# Substitutions in a nanobody designed against ribosomal protein uS10c

The target was small ribosomal subunit protein uS10c, or possibly one domain of it.

Target sequence: MENINKNKIRIKLKTYNYKLLKISCDSIITAAKITNTKIIGPIPIPTRRKIYCVLRSPHVDKDSREHFEIKIHTKLIDIHKPSAKTIDALMKLNIPAGVEVEVKL

Starting nanobody, numbered sequentially along the chain: QVQLVESGGGLVQAGDSLRLSCAASGRAFLLLAMAWFRQAPGKEREFVAAIQFMRDSTYYADSVRGRFTISKDNAKNTVNLRMNSLKSEDTAIYYCAATTRISPYRARQEDFYDYWGQGTQVTVSS

In silico complex, binder last:
Amino acid sequence: MENINKNKIRIKLKTYNYKLLKISCDSIITAAKITNTKIIGPIPIPTRRKIYCVLRSPHVDKDSREHFEIKIHTKLIDIHKPSAKTIDALMKLNIPAGVEVEVKL
Amino acid sequence: QVQLVESGGGLVQAGDSLRLSCAASGRAFLLLAMAWFRQAPGKEREFVAAIQFMRDSTYYADSVRGRFTISKDNAKNTVNLRMNSLKSEDTAIYYCAATTRISPYRARQEDFYDYWGQGTQVTVSS
Repeated sequence: MENINKNKIRIKLKTYNYKLLKISCDSIITAAKITNTKIIGPIPIPTRRKIYCVLRSPHVDKDSREHFEIKIHTKLIDIHKPSAKTIDALMKLNIPAGVEVEVKL
Repeated sequence: QVQLVESGGGLVQAGDSLRLSCAASGRAFLLLAMAWFRQAPGKEREFVAAIQFMRDSTYYADSVRGRFTISKDNAKNTVNLRMNSLKSEDTAIYYCAATTRISPYRARQEDFYDYWGQGTQVTVSS
């Protein structure tokens, strides 16, 4: 338990709703500050755009194709030398349902 | 690494209750979600229940809703599955699974979970 590693952990947040991303990042940053842990971020990552191409007509007409765009917003937060208290505080957060979270070393 | 060890399986009668536990060790502090899957003989592995941390969300298969309860014991770093009103169709090997991610869209998907236990047998006789 005490040998939580090491130099950093990286928290990756992804969502379709930028407002939710900001709320989630603020929550994580607050939890780290309360536990006196050094944080870096939020580090901006270029927004991924997923474009879906759909034919509206039964006739194949390349010039009449419709495109649907979905934007995926991503931010990274690095937490340096997290303590057990920092990890516990992070697990007690209430991250909005529309935000995906992944933890990496 | 993360290691998952299931316990609490066994032979019970229909209508009985049973409690499964999954203990996570190693780099378990990285886990954000844990789940239970089960596989009956001759069938594909199916989702049973999941719990996501940082959001305290729980998910259940329709076949077990209202009978099974998944919970986390923070003091012991374990996840429990309380199974009430057991039926013969609940007979299966129950697997604990875990991941370093949370997603409301993928909680029931087998490929969402990166770590798996060896399974524990639950047998419900009539």

All structures and binding outcomes described here were predicted computationally, and none was measured.

(1) The predicted affinity conferred by Leu32Phe+Met54Leu fell far below that of the starting design, which served as the first reference. Binder Leu32 in CDR1 had contacted target Met91, Val101 and Val103. Met54 in CDR2 had nestled among target Leu90, Met91, Ile95 and Val101, with backbone hydrogen bonds to Met91 and Ile95. The variant could not be placed reliably. A rigid ring or a branched chain may have fitted this hydrophobic patch poorly.

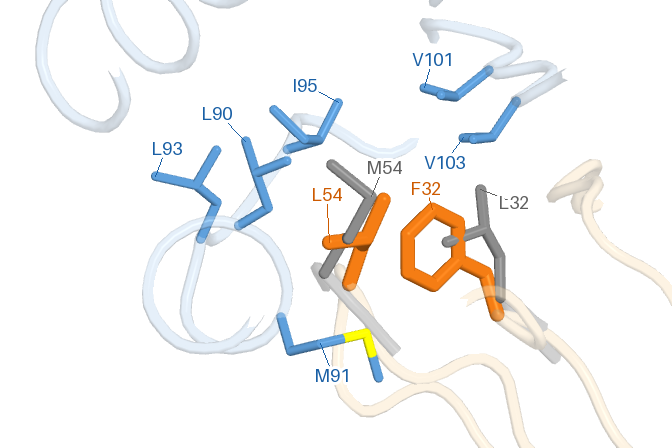
Leu32Phe+Met54Leu near target Met91, Ile95 and Val101, with old side chains gray, new ones orange and target residues blue. These views use one predicted model apiece and draw its polar contacts as dashes; a bond that most other predictions lack is treated as absent in the text.

(2) Leu31Phe+Leu32Ile, both in CDR1, probably made no difference to binding and was not kept. Position 31 only grazed target Met91 with either side chain. Ile32 preserved the contacts with target Met91, Val101 and Val103, suggesting that an aliphatic residue of the same size could stand in for leucine.

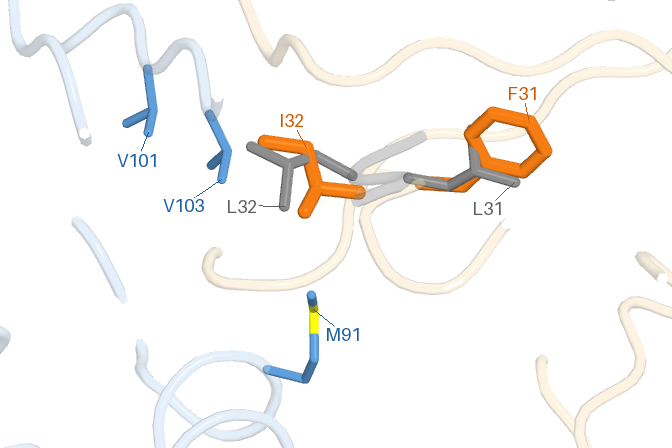
Leu31Phe+Leu32Ile beside target Met91, Val101 and Val103.

(3) Thr100Tyr+Ser103Tyr, placed in CDR3, appeared favorable to predicted binding, and this variant became the reference. Tyr100 kept the backbone hydrogen bond to target Val103 and also packed against it. Tyr103 lost serine's hydrogen bond to target Glu100 but lay against both Val99 and Glu100. Binder Leu30 additionally reached target Ile9 and Val103, and binder Pro104 met target Ala97. Greater surface burial plausibly helped, although neither tyrosine was tested alone.

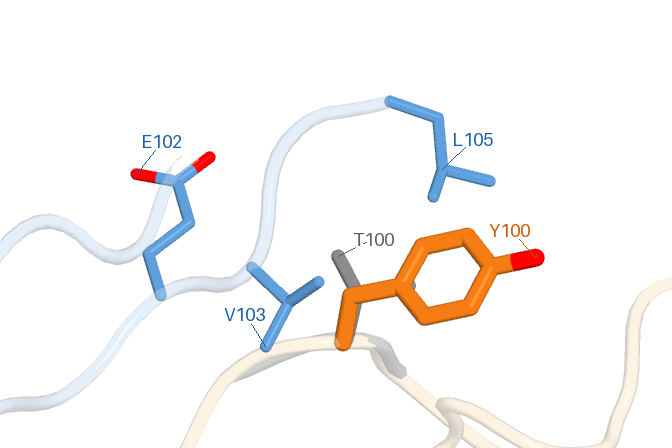
Thr100Tyr beside target Glu102, Val103 and Leu105.

(4) For modelled binding, Leu30Tyr+Tyr100Ile was very harmful. Leu30 in CDR1 had occupied an aliphatic cluster of target Ile9, Ile87, Val103 and Leu105, while Tyr100 rested on the same Val103. No dependable complex emerged. Crowding by a polar ring at 30, loss of the ring at 100, or both could have been responsible.

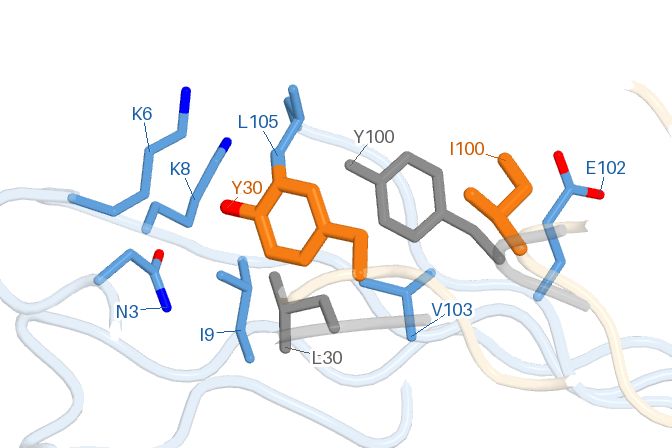
Leu30Tyr+Tyr100Ile near target Ile9, Val103 and Leu105.

(5) The binder received Leu32Tyr+Met54Trp, and predicted binding declined steeply. The original residues had covered the nonpolar surface around target Met91, with Met54 also bonded to the backbone of target Ile95. The variant had no well-defined position on the target, consistent with limited room for aromatic bulk at one or both sites.

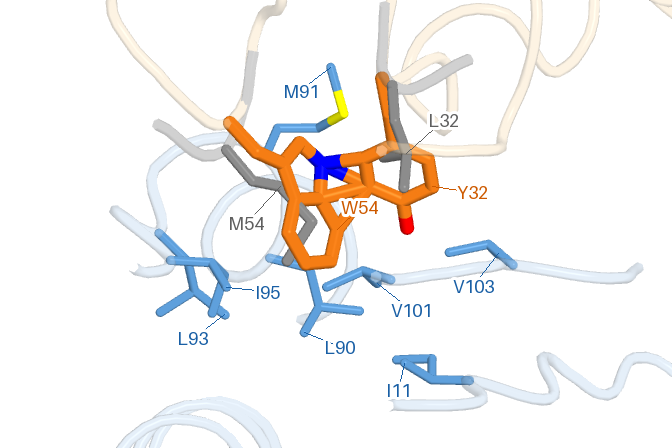
Leu32Tyr+Met54Trp near target Leu90, Met91, Ile95 and Val101.

(6) The computed affinity with Asp56Asn+Ile102Leu roughly equalled that of the reference, which was retained. In CDR2, Asp56 had lacked a stable partner, and Asn56 merely brushed target Leu93. In CDR3, Leu102 reproduced isoleucine's packing and backbone hydrogen bond with target Val101, as might be expected of an isomer.

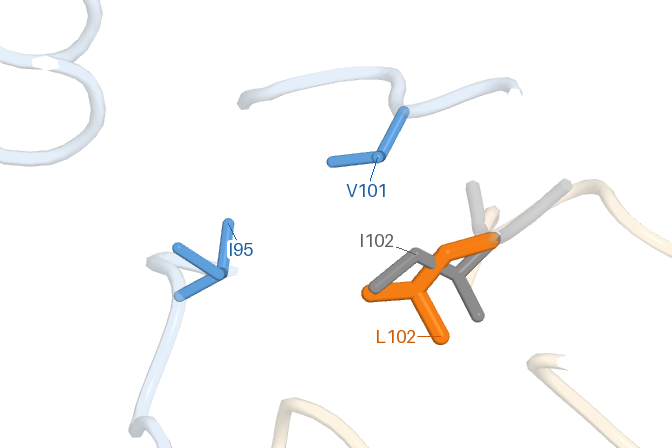
Ile102Leu beside target Ile95 and Val101.

(7) Arg101Tyr in CDR3 was a probable impairment to binding. Tyrosine lay against target Glu102, as arginine had, and added a hydrogen bond to it, while binder Tyr103 lost contact with target Val99. The new bond may not have compensated for removing a positive charge near the target's acidic Glu100 and Glu102.

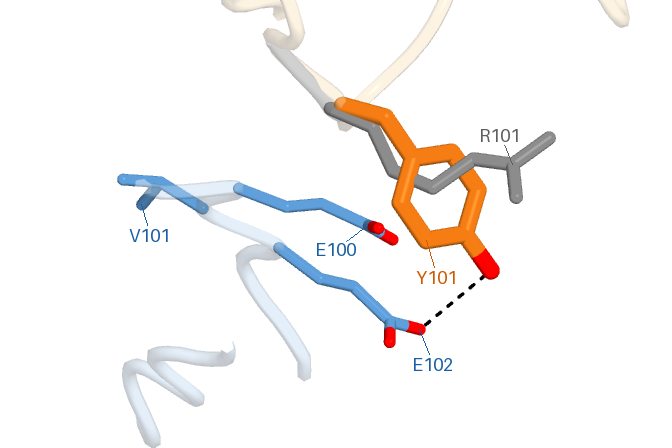
Arg101Tyr beside target Glu100, Val101 and Glu102.

(8) Arg55Leu, introduced into CDR2, seemed unfavorable to predicted binding. Arginine had hydrogen-bonded to the backbone of target Ile95 and Pro96 and touched Ala97, whereas leucine only packed against Ile95. Binder Met54 also lost its backbone bond to that residue. These missing polar links probably outweighed a new salt bridge between binder Arg101 and target Glu100.

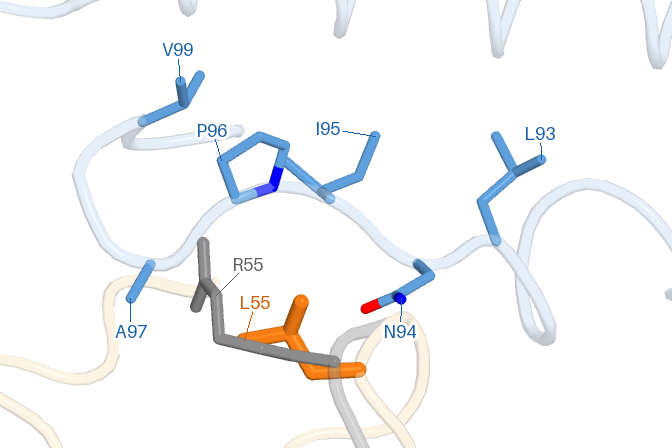
Arg55Leu beside target Ile95, Pro96 and Ala97.

(9) For computed binding, Tyr100His+Arg101Leu was severely detrimental. The replaced residues had engaged target Val103 and Glu102, respectively, and no credible bound arrangement was found without them. Loss of the charge at 101 may have contributed, as in variant 7, but could not be separated from the effect of a smaller, more polar ring at 100.

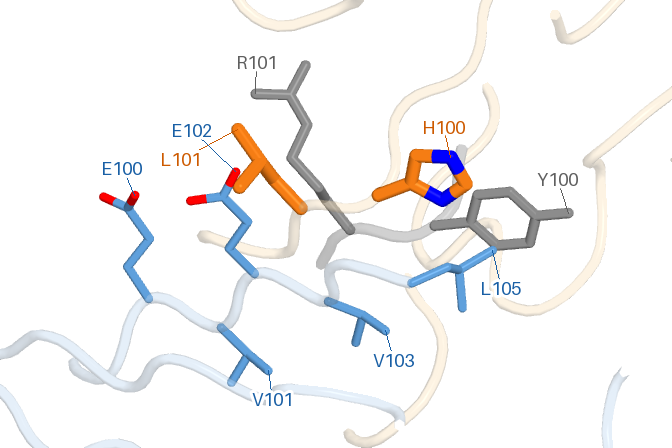
Tyr100His+Arg101Leu near target Glu100, Glu102 and Val103.

(10) Met54Leu+Tyr100Ile was introduced, and the predicted outcome was a sharp decline. Met54 had contacted target Leu90, Met91 and Ile95, and Tyr100 target Val103, but the new complex was too uncertain to interpret. Each substitution had appeared in an earlier, much poorer pair. Branched replacements were therefore suspect at both positions, though neither was isolated.

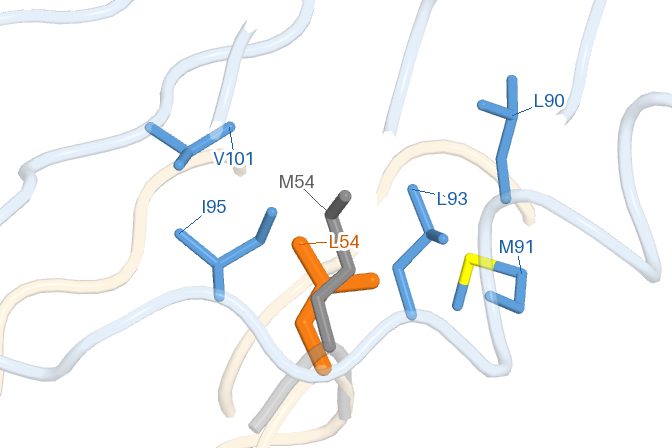
Met54Leu among target Leu90, Met91 and Ile95.

(11) The affinity expected from Leu30Ile+Tyr103Arg was close to that of the reference, and the pair was not adopted. Ile30 held target Val103 and Leu105 but lost Ile9 and Ile87. Arg103 gave up target Val99 and formed a salt bridge with Glu100. The charge pairing and small rearrangements elsewhere may have offset the lost packing.

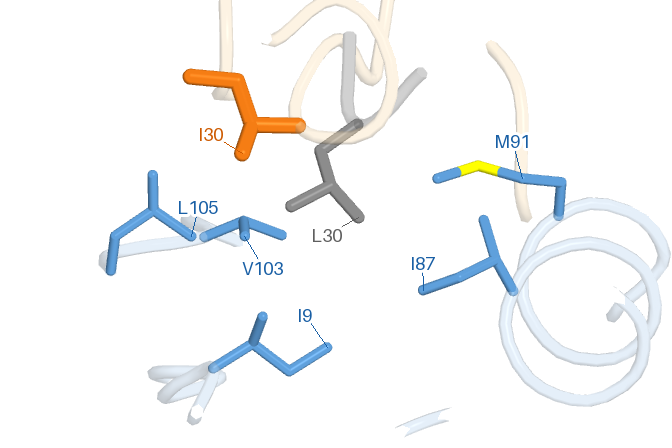
Leu30Ile among target Ile9, Ile87, Val103 and Leu105.

(12) Tyr100Trp+Ile102Met was probably neutral for binding, leaving the reference unchanged. Trp100 kept the packing and backbone bond with target Val103. Met102 did likewise with target Val101 and also reached Ile95. This stretch of CDR3 apparently accepted another large aromatic residue and another nonpolar chain while its backbone pairing persisted.

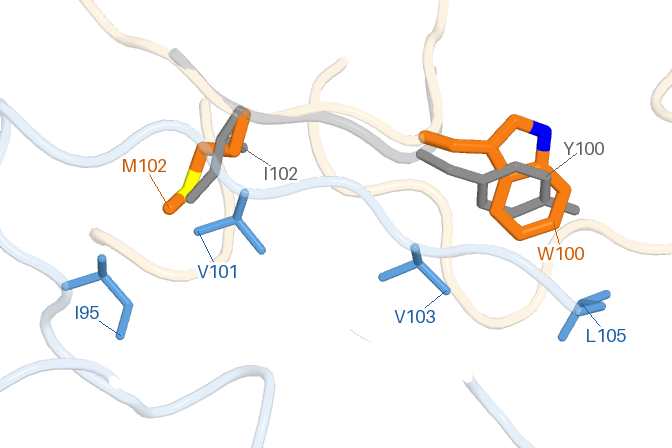
Tyr100Trp+Ile102Met near target Ile95, Val101 and Val103.

(13) Pro104Ser, when placed in CDR3, appeared to favor modelled binding and was carried into a new reference. Proline had rested on target Ala97, whereas serine only skimmed Ala97 and Gly98, and binder Met54 gained a contact with target Ile28. These small changes did not clearly explain the gain. Releasing proline's backbone constraint may have let the loop settle better.

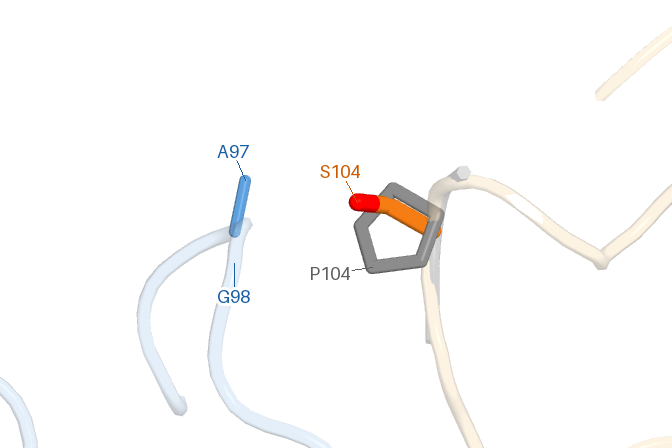
Pro104Ser beside target Ala97 and Gly98.

(14) For predicted binding, Phe29Ser+Asp56Asn was beneficial, and both substitutions entered the reference. Phe29 in CDR1 had packed against target Ile87, while Ser29 lay only at the fringe of Ile87 and Met91. Position 56 still had no steady partner, and binder Tyr100 gained target Leu105. Removing the ring may have eased neighboring packing, but the gain could not be assigned to either substitution.

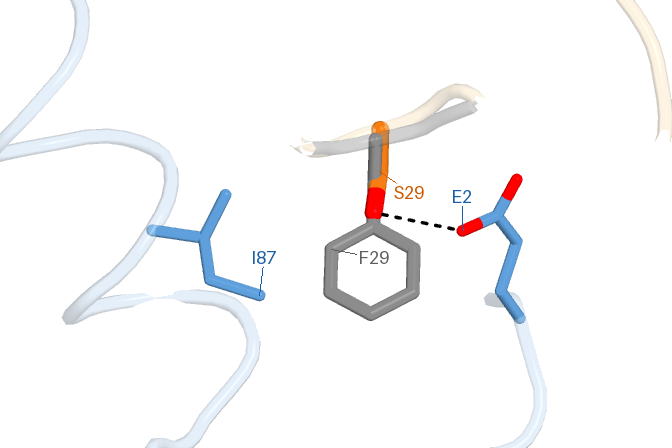
Phe29Ser near target Glu2 and Ile87.

(15) The binder was given Phe53Ser+Ile102Leu, with no appreciable change in computed binding, and the pair was set aside. Position 53 in CDR2 still contacted target Met91, and Leu102 maintained the packing and backbone bond with target Val101. Binder Met54 exchanged target Ile28 and Val101 for Leu90, and binder Ser104 bonded to the backbone of target Ala97, so gains and losses may have balanced.

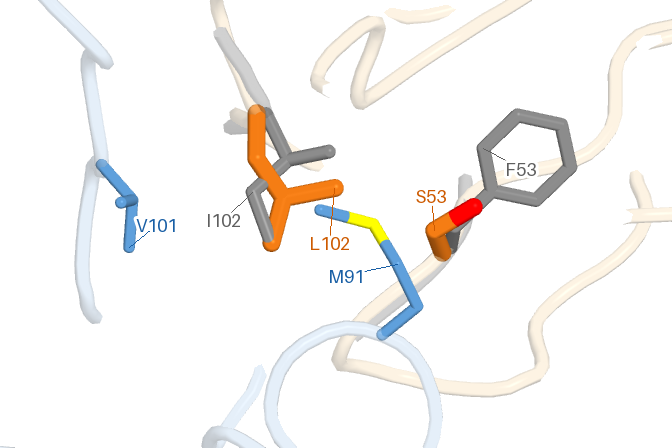
Phe53Ser+Ile102Leu beside target Met91 and Val101.

(16) The predicted affinity with Phe53Ser alone approximately matched that of the reference, which kept Phe53. Serine made only marginal contact with target Met91. Binder Leu32 lost target Val101, and binder Met54 lost its packing on target Met91 and its backbone bond to Asn94. The ring seemed dispensable, although the contacts did not show why these losses cost so little.

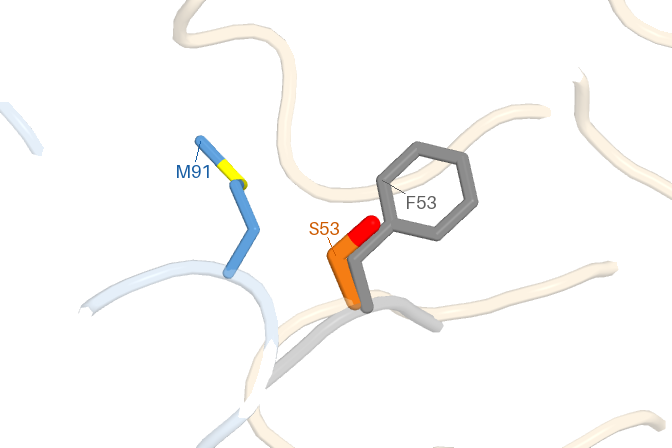
Phe53Ser beside target Met91.

(17) Ile102Leu+Gln109Asp, both in CDR3, had no likely net effect on binding and was not retained. Leucine again preserved both interactions with target Val101. Neither residue at 109 touched the target consistently, so the added negative charge presumably lay outside the interface.

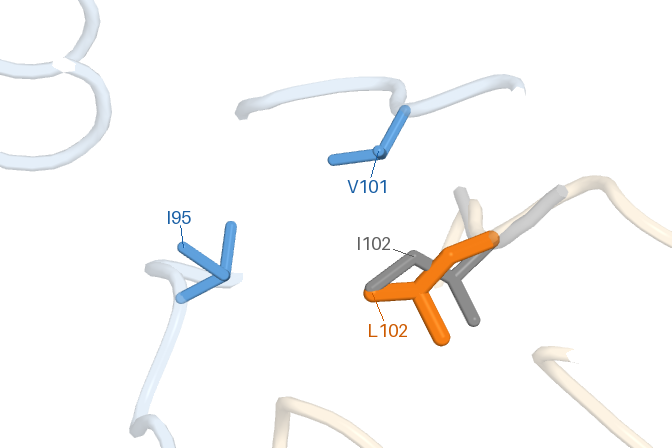
Ile102Leu near target Ile95 and Val101.

(18) Arg55Trp, placed in the reference, appeared strongly unfavorable to predicted binding. Arg55 had hydrogen-bonded to the backbone of target Ile95, Pro96 and Val99 and lain against Ala97. With tryptophan, no reliable complex was obtained. Like leucine, the bulky indole presumably could not replace arginine's several hydrogen-bond donors, and it may also have crowded the target loop.

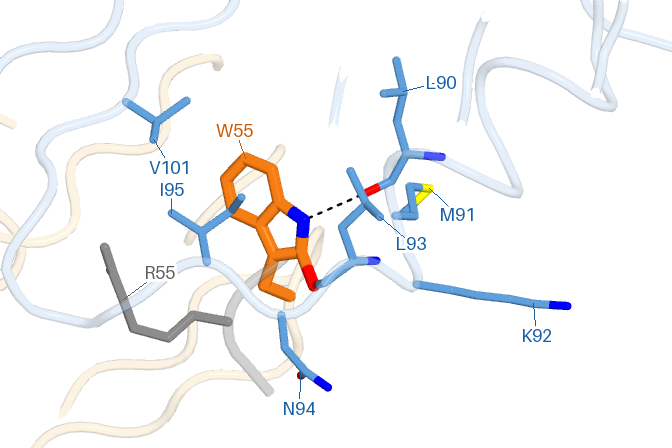
Arg55Trp near target Leu93, Asn94 and Ile95.

(19) For modelled binding, Met54Tyr+Ile102Val was highly damaging. Val102 retained the packing and backbone bond with target Val101. Tyr54 touched target Met91, Leu93 and Ile95 but lacked methionine's contacts with Ile28 and Val101 and its backbone bonds to Met91, Asn94 and Ile95. This suggested a poorly fitting ring at 54, without excluding a cost from the shorter valine.

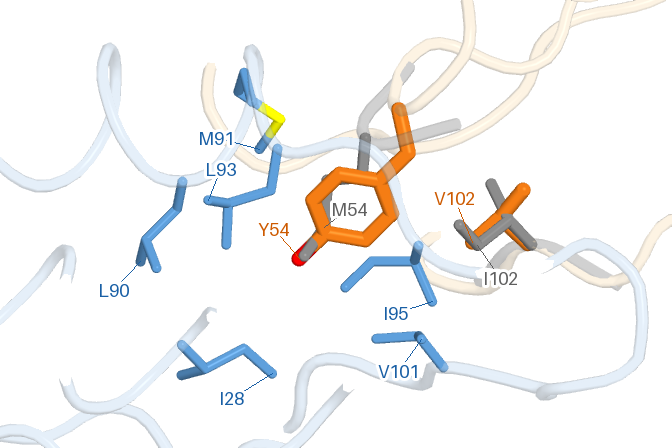
Met54Tyr+Ile102Val among target Ile28, Met91, Ile95 and Val101.

The best design overall was variant 14, which carried Phe29Ser+Asp56Asn+Thr100Tyr+Ser103Tyr+Pro104Ser. Its predicted binding was far better than that of the starting nanobody, and its interface was modelled with moderate confidence.

Final sequence: QVQLVESGGGLVQAGDSLRLSCAASGRASLLLAMAWFRQAPGKEREFVAAIQFMRNSTYYADSVRGRFTISKDNAKNTVNLRMNSLKSEDTAIYYCAATYRIYSYRARQEDFYDYWGQGTQVTVSS

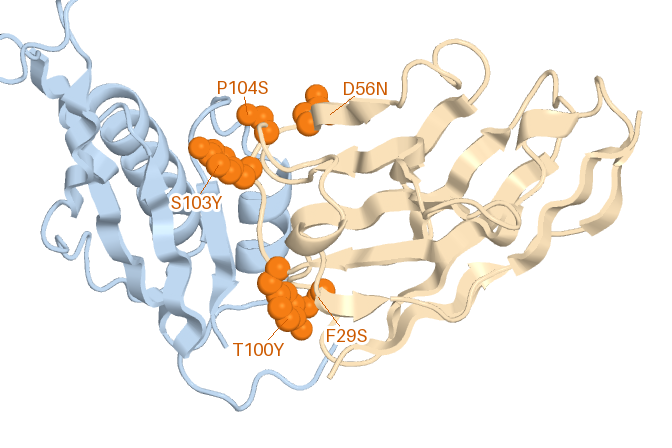
The final complex, with the target pale blue, the binder pale orange and side chains differing from the start as orange spheres.

The predictions favored a binder that paired its CDR3 backbone at 100 and 102 with the target strand at Val103 and Val101. Along this stretch, they supported a large aromatic residue at 100, arginine at 101 beside the target's glutamates, and isoleucine, leucine or methionine at 102. Tyrosine or arginine suited position 103 near target Glu100. Serine was preferred to proline at 104, and in the final model it hydrogen-bonded to the backbone of target Gly98.

On the target's hydrophobic surface, the predictions favored leucine-sized aliphatic residues at binder positions 30 and 32 and a flexible methionine at 54, with Arg55 bonding to the adjoining target loop. Positions 29 and 53 did not need aromatic rings. The clearest changes to avoid were uncharged replacements for Arg55 or Arg101. Aromatic residues at 30, 32 or 54, leucine at 54, and isoleucine or histidine at 100 were also disfavored, although that evidence came only from paired substitutions.